Reshaping a helical minibinder against a DUF2383 protein

A tryptophan, with its broad double ring, stands out on one helix of the target, a DUF2383 domain-containing protein from Saccharospirillum. Around it lie small alanines, other nonpolar side chains and several charged ones.

Target sequence: MSILRDEYGAALAGIHAHGLELIERYQDLIDQEVVSAPTESLLRRAIEARTAMLGRVEAMERARGELPQAGNQERALLKAISDWVQSRVNSEATLVQRLMEAEAQWRSEVNEAADLDWSDDEQDVLSQLVIHSDRFVEELRFLQSSL

The binder is a 71-residue minibinder with three helices.

Starting sequence: MSESDRYREAKERLLEAVKQYAAGELSDEEFEKVLEKYEALADRFKNSEHRRILERALAQLRREREKLLAQ

The two are predicted to dock like this:
């Protein structure tokens, strides 16, 4: 009998799935050419950094005996919501605002998970996710003031 | 049918409804009925993770629709 997913595994799966959906969303915006060059450059850097960070989250999942690929059932629904929102946004300023809100939601999920009793190394990964997201949001805010 | 099967089916049908709504194939009233249906179904799930994931998605759909309708 497989090990039942505990609160730690559930938190990691959610963070991982949501993080992957955000990467897809950022890449879609670039591919659709609906953002300015400064925003595109920022999104490309965010994709690269988050991809690396999610690799560390995946390692945590595997160390706990989780199967990351099997746990991504939430991702398709998140993607459909994202596609729906994206199809209705008419300006880069609004699009950037929605990205900041999405990042805030993801950051909140990571912070809630961080209240669990993680090892020092695991806590460091979660802390770096928050730091990365905060810096990305700050850069988005700066771009928004220029739109 | 197990709760796990019902959970998977609920996600699939909700996903289909979101795509239909985005394509203009469902009215606002029809989509509201879908949201109400799956909110009620989520309350019946015994597995707290199934309930939480579905409730989070439904709440996000309502927030985004509210923003779009306000513009």
């Amino acid at each position: 009998m497989s090990i039942l997913r505990d609160e730690y595994g559930a938190a990691l799966a959610g963070i991982h799935a949501h993080g992957l959906e955000l990467i897809e969303r950022y890449q879609d915006l670039i591919d659709q050419e609906v953002v300015s060059a400064p925003t595109e450059s920022l999104l490309r850097r965010a994709i690269e950094a988050r991809t690396a960070m999610l690799g560390r989250v995946e390692a945590m999942e595997r160390a706990r005996g989780e199967l990351p690929q099997a746990g991504n059932q939430e991702r398709a629904l998140l993607k459909a919501i994202s596609d729906w929102v994206q199809s209705r946004v008419n300006s880069e300023a609004t699009l950037v605002q929605r990205l900041m809100e999405a990042e805030a939601q993801w950051r909140s999920e990571v912070n809630e998970a961080a209240d669990l009793d993680w090892s020092d190394d695991e806590q460091d990964v979660l802390s770096q996710l928050v730091i990365h997201s905060d810096r990305f949001v700050e850069e988005l805010r700066f771009l928004q003031s220029s739109l | 049918m197990s709760e796990s099967d019902r959970y998977r089916e609920a996600k699939e049908r909700l996903l289909e409804a979101v795509k239909q709504y985005a394509a203009g194939e469902l009215s606002d009233e029809e989509f509201e009925k879908v949201l109400e249906k799956y909110e009620a179904l989520a309350d019946r799930f015994k597995n707290s993770e199934h309930r939480r994931i579905l409730e989070r998605a439904l709440a996000q759909l309502r927030r985004e629709r509210e923003k779009l309708l306000a513009q």

All structures here, and the direction of every change in binding, come from computation and have not been checked by measurement. Each round makes one or more swaps in the template, the best binder up to that point. The first template is the starting design, which the modelling cannot place reliably on the target.

Round 1 makes E64->N + Q71->L, in the binder's third helix and at its tail, where neither residue has a known partner. The pair is predicted to weaken binding and is dropped. The variant has no reliable placement either, so contacts cannot explain the loss.

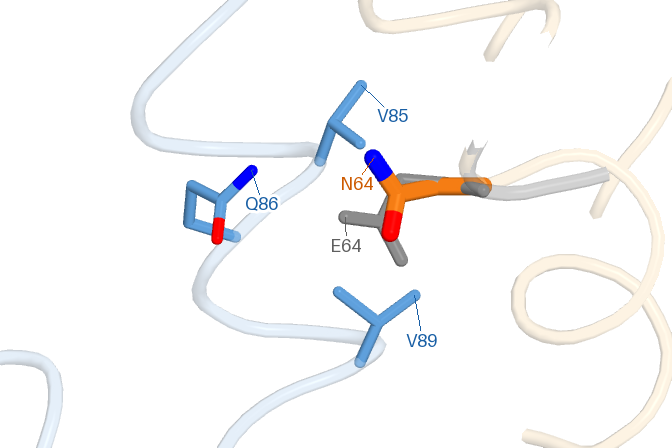
E64->N in overlaid models near target V85, Q86 and V89, with the old side chain gray, the new one orange and target residues blue. Only one of the repeated predictions is pictured each time, with dashes for its possible hydrogen bonds; the discussion ignores those that don't recur across predictions.

Round 2 tries E64->M alone, replacing the same unplaced glutamate with a flexible nonpolar chain. Predicted binding weakens. The position of the binder stays uncertain, though two losses hint that the acid is useful here.

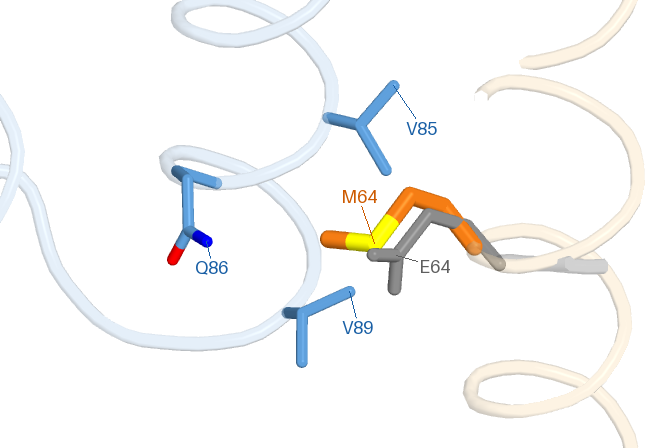
E64->M in overlaid models, with target V85, Q86 and V89.

Round 3 makes V18->T + L61->Q in the first and third helices, again with no dependable contacts to start from. This is predicted to weaken binding. No clear arrangement emerges, but both swaps make a nonpolar side chain polar, which may remove surface that the binder needs to bury.

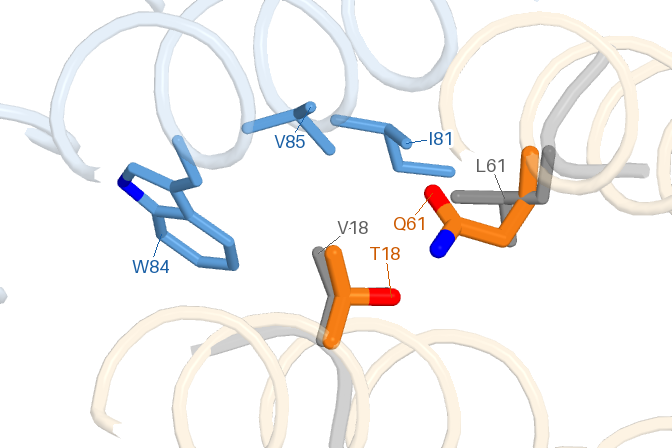
V18->T + L61->Q in overlaid models, with target I81, W84 and V85.

Round 4 puts an aromatic ring in the third helix with E49->Y, at a glutamate with no established partner. Predicted binding hardly moves. The binder remains unplaced, and the starting design is still the template.

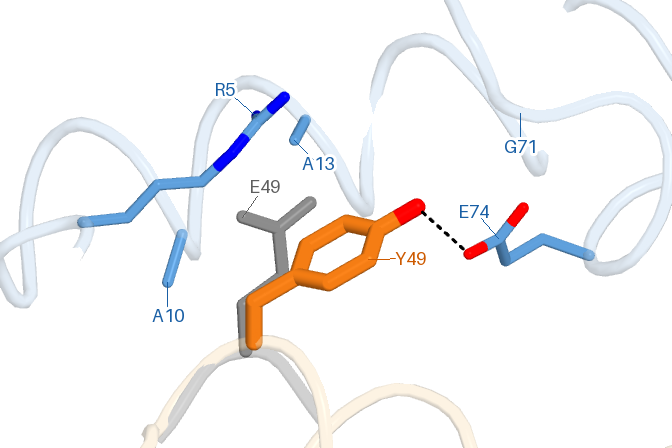
E49->Y in overlaid models, with target R5, A10, A13, G71 and E74.

Round 5 makes V18->I, adding one carbon to a first-helix valine whose contacts are unknown. The swap is predicted to strengthen binding greatly and enters the template. The binder now takes a definite position, with I18 resting against target A80. An alanine leaves room above the helix surface, and the longer side chain probably fills it better.

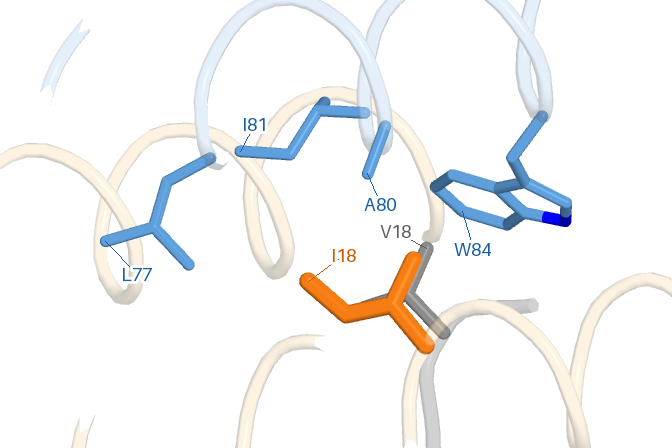
V18->I, with target L77, A80, I81 and W84.

Round 6 shortens a neighbor with L14->V, where the leucine lies against target L77. Binding is predicted to stay about the same, so the template stands. Valine still reaches L77, suggesting some tolerance of size, while binder K11 loses a hydrogen bond to target Q73.

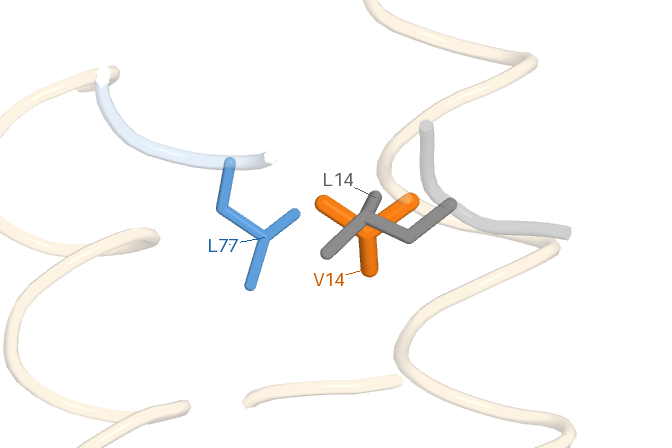
L14->V, with target L77.

Round 7 makes I53->V + L61->G + R63->S in the third helix. On the target, I53 leans on E74, L61 covers I81 and W84, and R63 grazes Q105. The set is predicted to weaken binding sharply, and the defined placement is lost. Glycine is a plausible culprit, since it removes a nonpolar side chain and tends to destabilize helices, but the swaps are not separated.

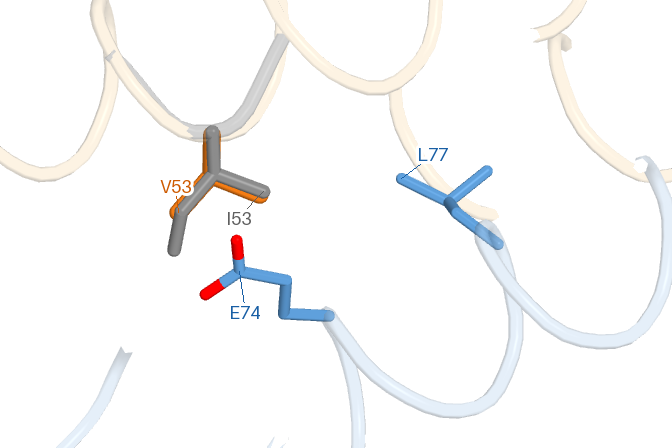
I53->V in overlaid models, with target E74 and L77.

Round 8 makes Y7->F + L15->I in the first helix. Y7 has no consistent partner, and L15 touches target L77. Predicted binding strengthens, and both swaps are carried forward. F7 meets target Q73, while I15 spans target A76, L77 and A80. Binder R56 gains contact with target E109 but loses its salt bridge to E74. The K11 hydrogen bond to target Q73 and the K67 contact with target R98 also go. Wider nonpolar coverage may outweigh those losses, though neither swap can take sole credit.

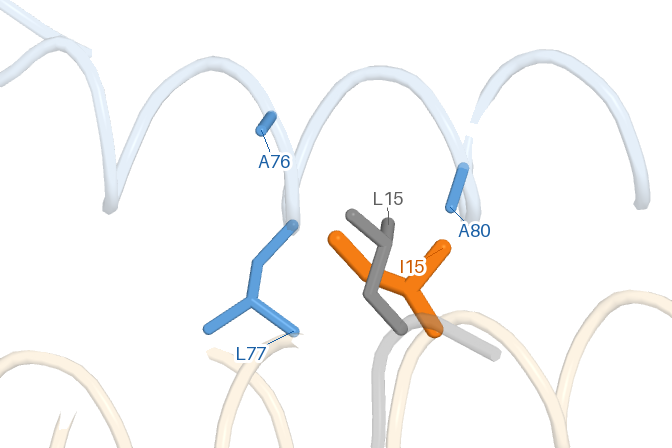
L15->I, with target A76, L77 and A80.

Round 9 tries I15->S + R63->M, changing the isoleucine over target A76, L77 and A80 and the arginine at the edge of target Q105. The prediction is weaker binding, and the pair is discarded. S15 only brushes that patch, M63 is as peripheral as the arginine, and binder R56 regains its bridge to target E74. A small polar serine probably leaves the patch poorly covered.

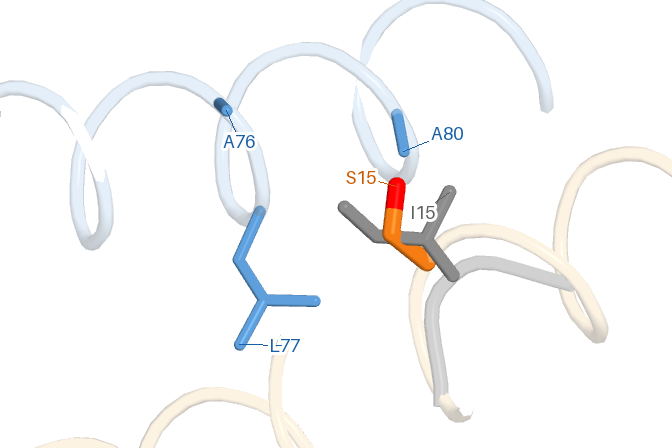
I15->S, with target A76, L77 and A80.

Round 10 makes R8->N, at a first-helix arginine that skims target Q73. Predicted binding is essentially unchanged, and R8 stays. N8 forms a hydrogen bond with Q73, and binder R56 bridges to target E74. Such bonds may gain little because they replace bonds to water.

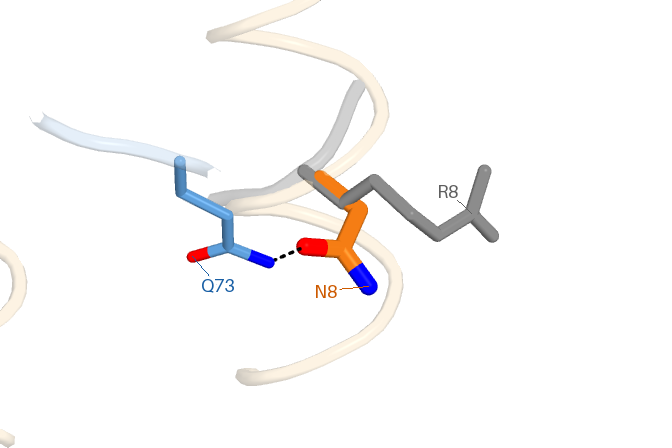
R8->N, with target Q73.

Round 11 makes Q60->E + R63->E + L68->E in the third helix. Q60 lies against target I81, R63 is just within reach of Q105, and L68 contacts W84 and R88. A large weakening of binding is predicted, and the binder no longer settles in one place. Charges are costly to bury against nonpolar surface, which could count against both E60 and E68.

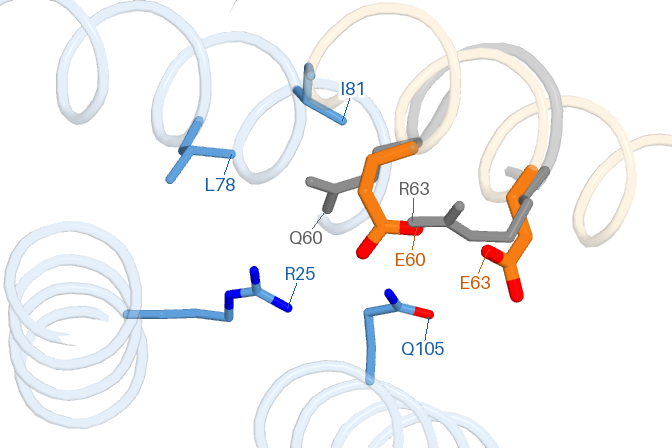
Q60->E + R63->E in overlaid models, with target R25, L78, I81 and Q105.

Round 12 tries L68->F on the leucine beside target W84 and R88. The swap is predicted to leave binding much as it is and is not kept. The ring retains those partners and adds target V85 and R98, so touching more residues need not mean a better fit.

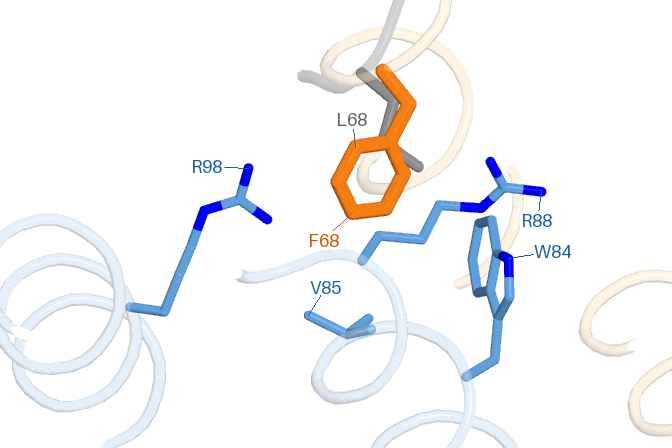
L68->F, with target W84, V85, R88 and R98.

Round 13 makes A57->L + L61->D + L68->E. In the template, A57 sits against target L77, L61 against I81 and W84, and L68 against W84 and R88. Predicted binding weakens severely, with no trustworthy placement left. Leucine may crowd the space at 57, and the acids would face nonpolar surface, so any of the three could contribute.

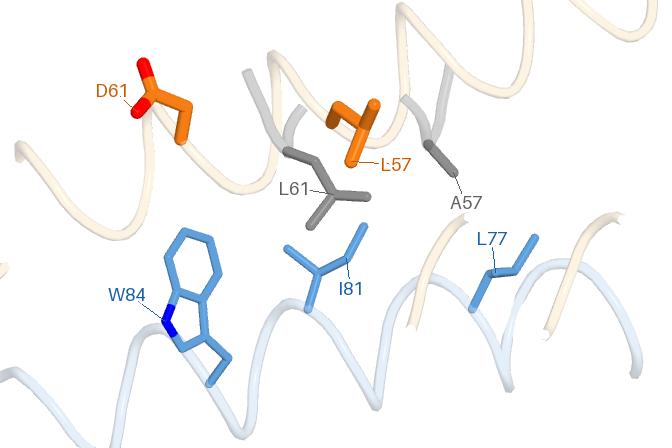
L61->D + A57->L in overlaid models, with target L77, I81 and W84.

Round 14 makes L14->I + L61->A + R63->K, at residues that respectively meet target L77, cover I81 and W84, and graze Q105. These too are predicted to weaken binding greatly and leave the placement uncertain. The swaps at 14 and 63 are conservative, which points toward the lost bulk at 61. Alanine suits helices well, so missing side-chain contact is a likelier cause than a disrupted helix.

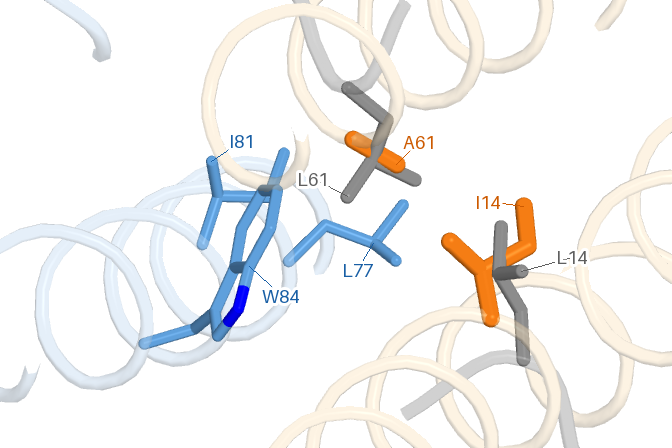
L61->A + L14->I in overlaid models, with target L77, I81 and W84.

Round 15 makes R65->F + K67->R near the end of the third helix. R65 lies against target W84, and K67 forms a salt bridge with target E101 close to the like charge of R98. The pair is predicted to strengthen binding and joins the template. F65 touches W84 only lightly, while R67 keeps the bridge and now rests against R98, as the flat ends of arginines can despite their charge. Binder I18 gains contact with W84 and L68 loses it. The benefit may come from either swap or from this resettling around the tryptophan.

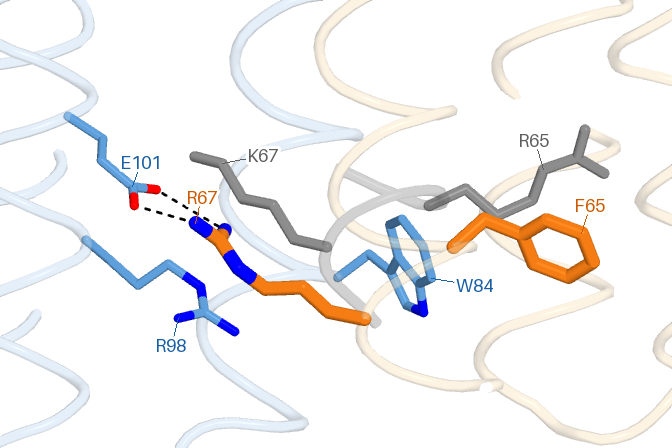
K67->R + R65->F, with target W84, R98 and E101.

Round 16 applies L68->F to the new template, where the leucine contacts only target R88. No real change in binding is predicted, so the leucine stays. The ring likewise meets only R88, apparently finding nothing more to cover.

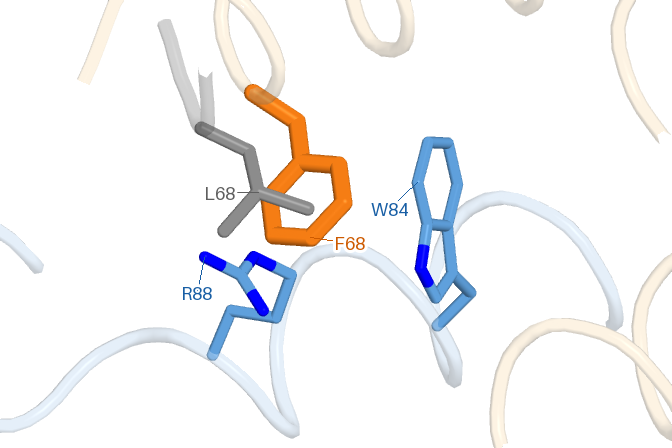
L68->F, with target W84 and R88.

Round 17 combines K11->V + Y21->M + L68->F. In the first helix, K11 touches target Q73 and Y21 touches W84, while L68 lies against R88. Predicted binding strengthens, and all three are adopted. V11 and M21 keep their predecessors' partners, and F68 now reaches target W84 and V85 as well as R88. Binder F31, in the second helix, also meets W84, and R56 trades a salt bridge with target E112 for one with E74. Since F68 alone made no difference, the gain seems to need at least one first-helix swap. Flexible methionine may let the other side chains close around the tryptophan.

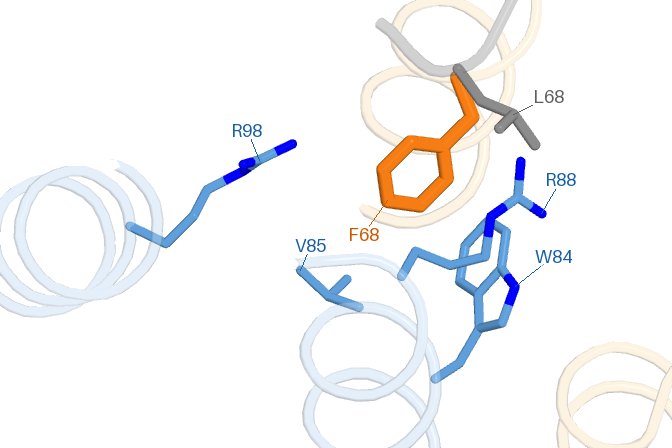
L68->F, with target W84, V85, R88 and R98.

Round 18 makes Q60->M + E64->N. Q60 rests on target I81, while E64 lies along W84 and V85 and forms a salt bridge with R98, near the like charge of E101. The pair is predicted to weaken binding drastically, and the defined placement disappears. Asparagine is shorter and uncharged, so it cannot supply that bridge. This fits the earlier losses at 64, although M60 may share the blame.

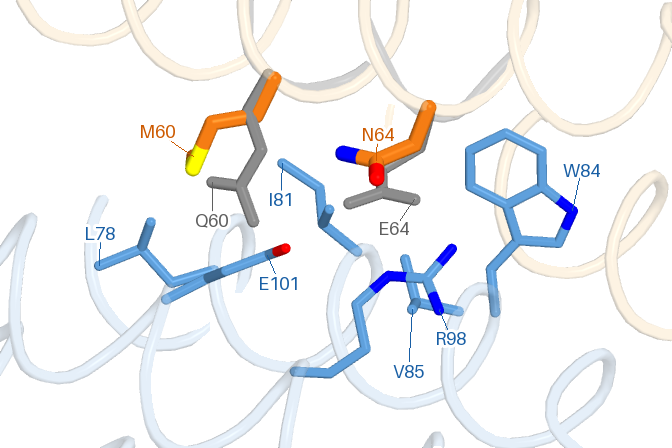
E64->N + Q60->M in overlaid models, with target L78, I81, W84, V85, R98 and E101.

The best design overall is the template from round 17, carrying Y7->F + K11->V + L15->I + V18->I + Y21->M + R65->F + K67->R + L68->F. It is predicted to bind far more strongly than the start, with a confidently modelled interface.

Final sequence: MSESDRFREAVERLIEAIKQMAAGELSDEEFEKVLEKYEALADRFKNSEHRRILERALAQLRREFERFLAQ

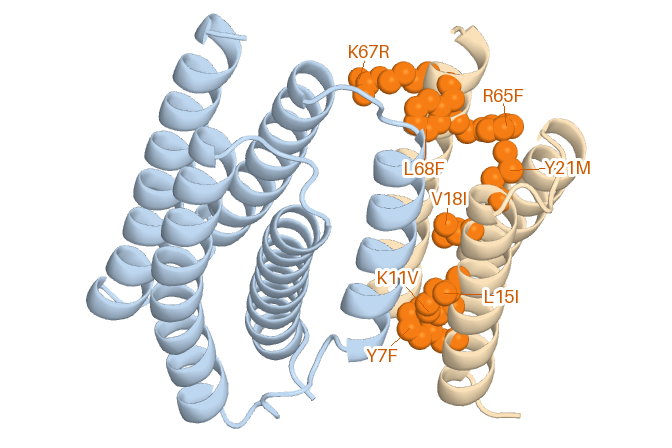
The final complex, with the target pale blue, the binder pale orange and side chains that differ from the start as orange spheres.

The predictions favor a binder that surrounds target W84 with nonpolar side chains, here I18, M21, A22, F31, L61, F65 and F68, and continues that cover along target A76, L77, A80 and I81. Isoleucine at binder position 18 has the clearest support, as the only swap to improve predicted binding by itself. Position 15 appears to suit a branched nonpolar side chain, and 61 a full-sized leucine, while 14 accepts leucine or valine.

Around this core, the predictions favor glutamate at binder position 64 facing target R98, with binder R67 paired to target E101 and R56 to target E74 and E109. They disfavor small or polar replacements at 15 and 61, acids at 60 and 68, and loss of the acid at 64, though most of this evidence comes from combined swaps. An extra hydrogen bond at 8 or a larger ring at 68 is, by itself, expected to add little.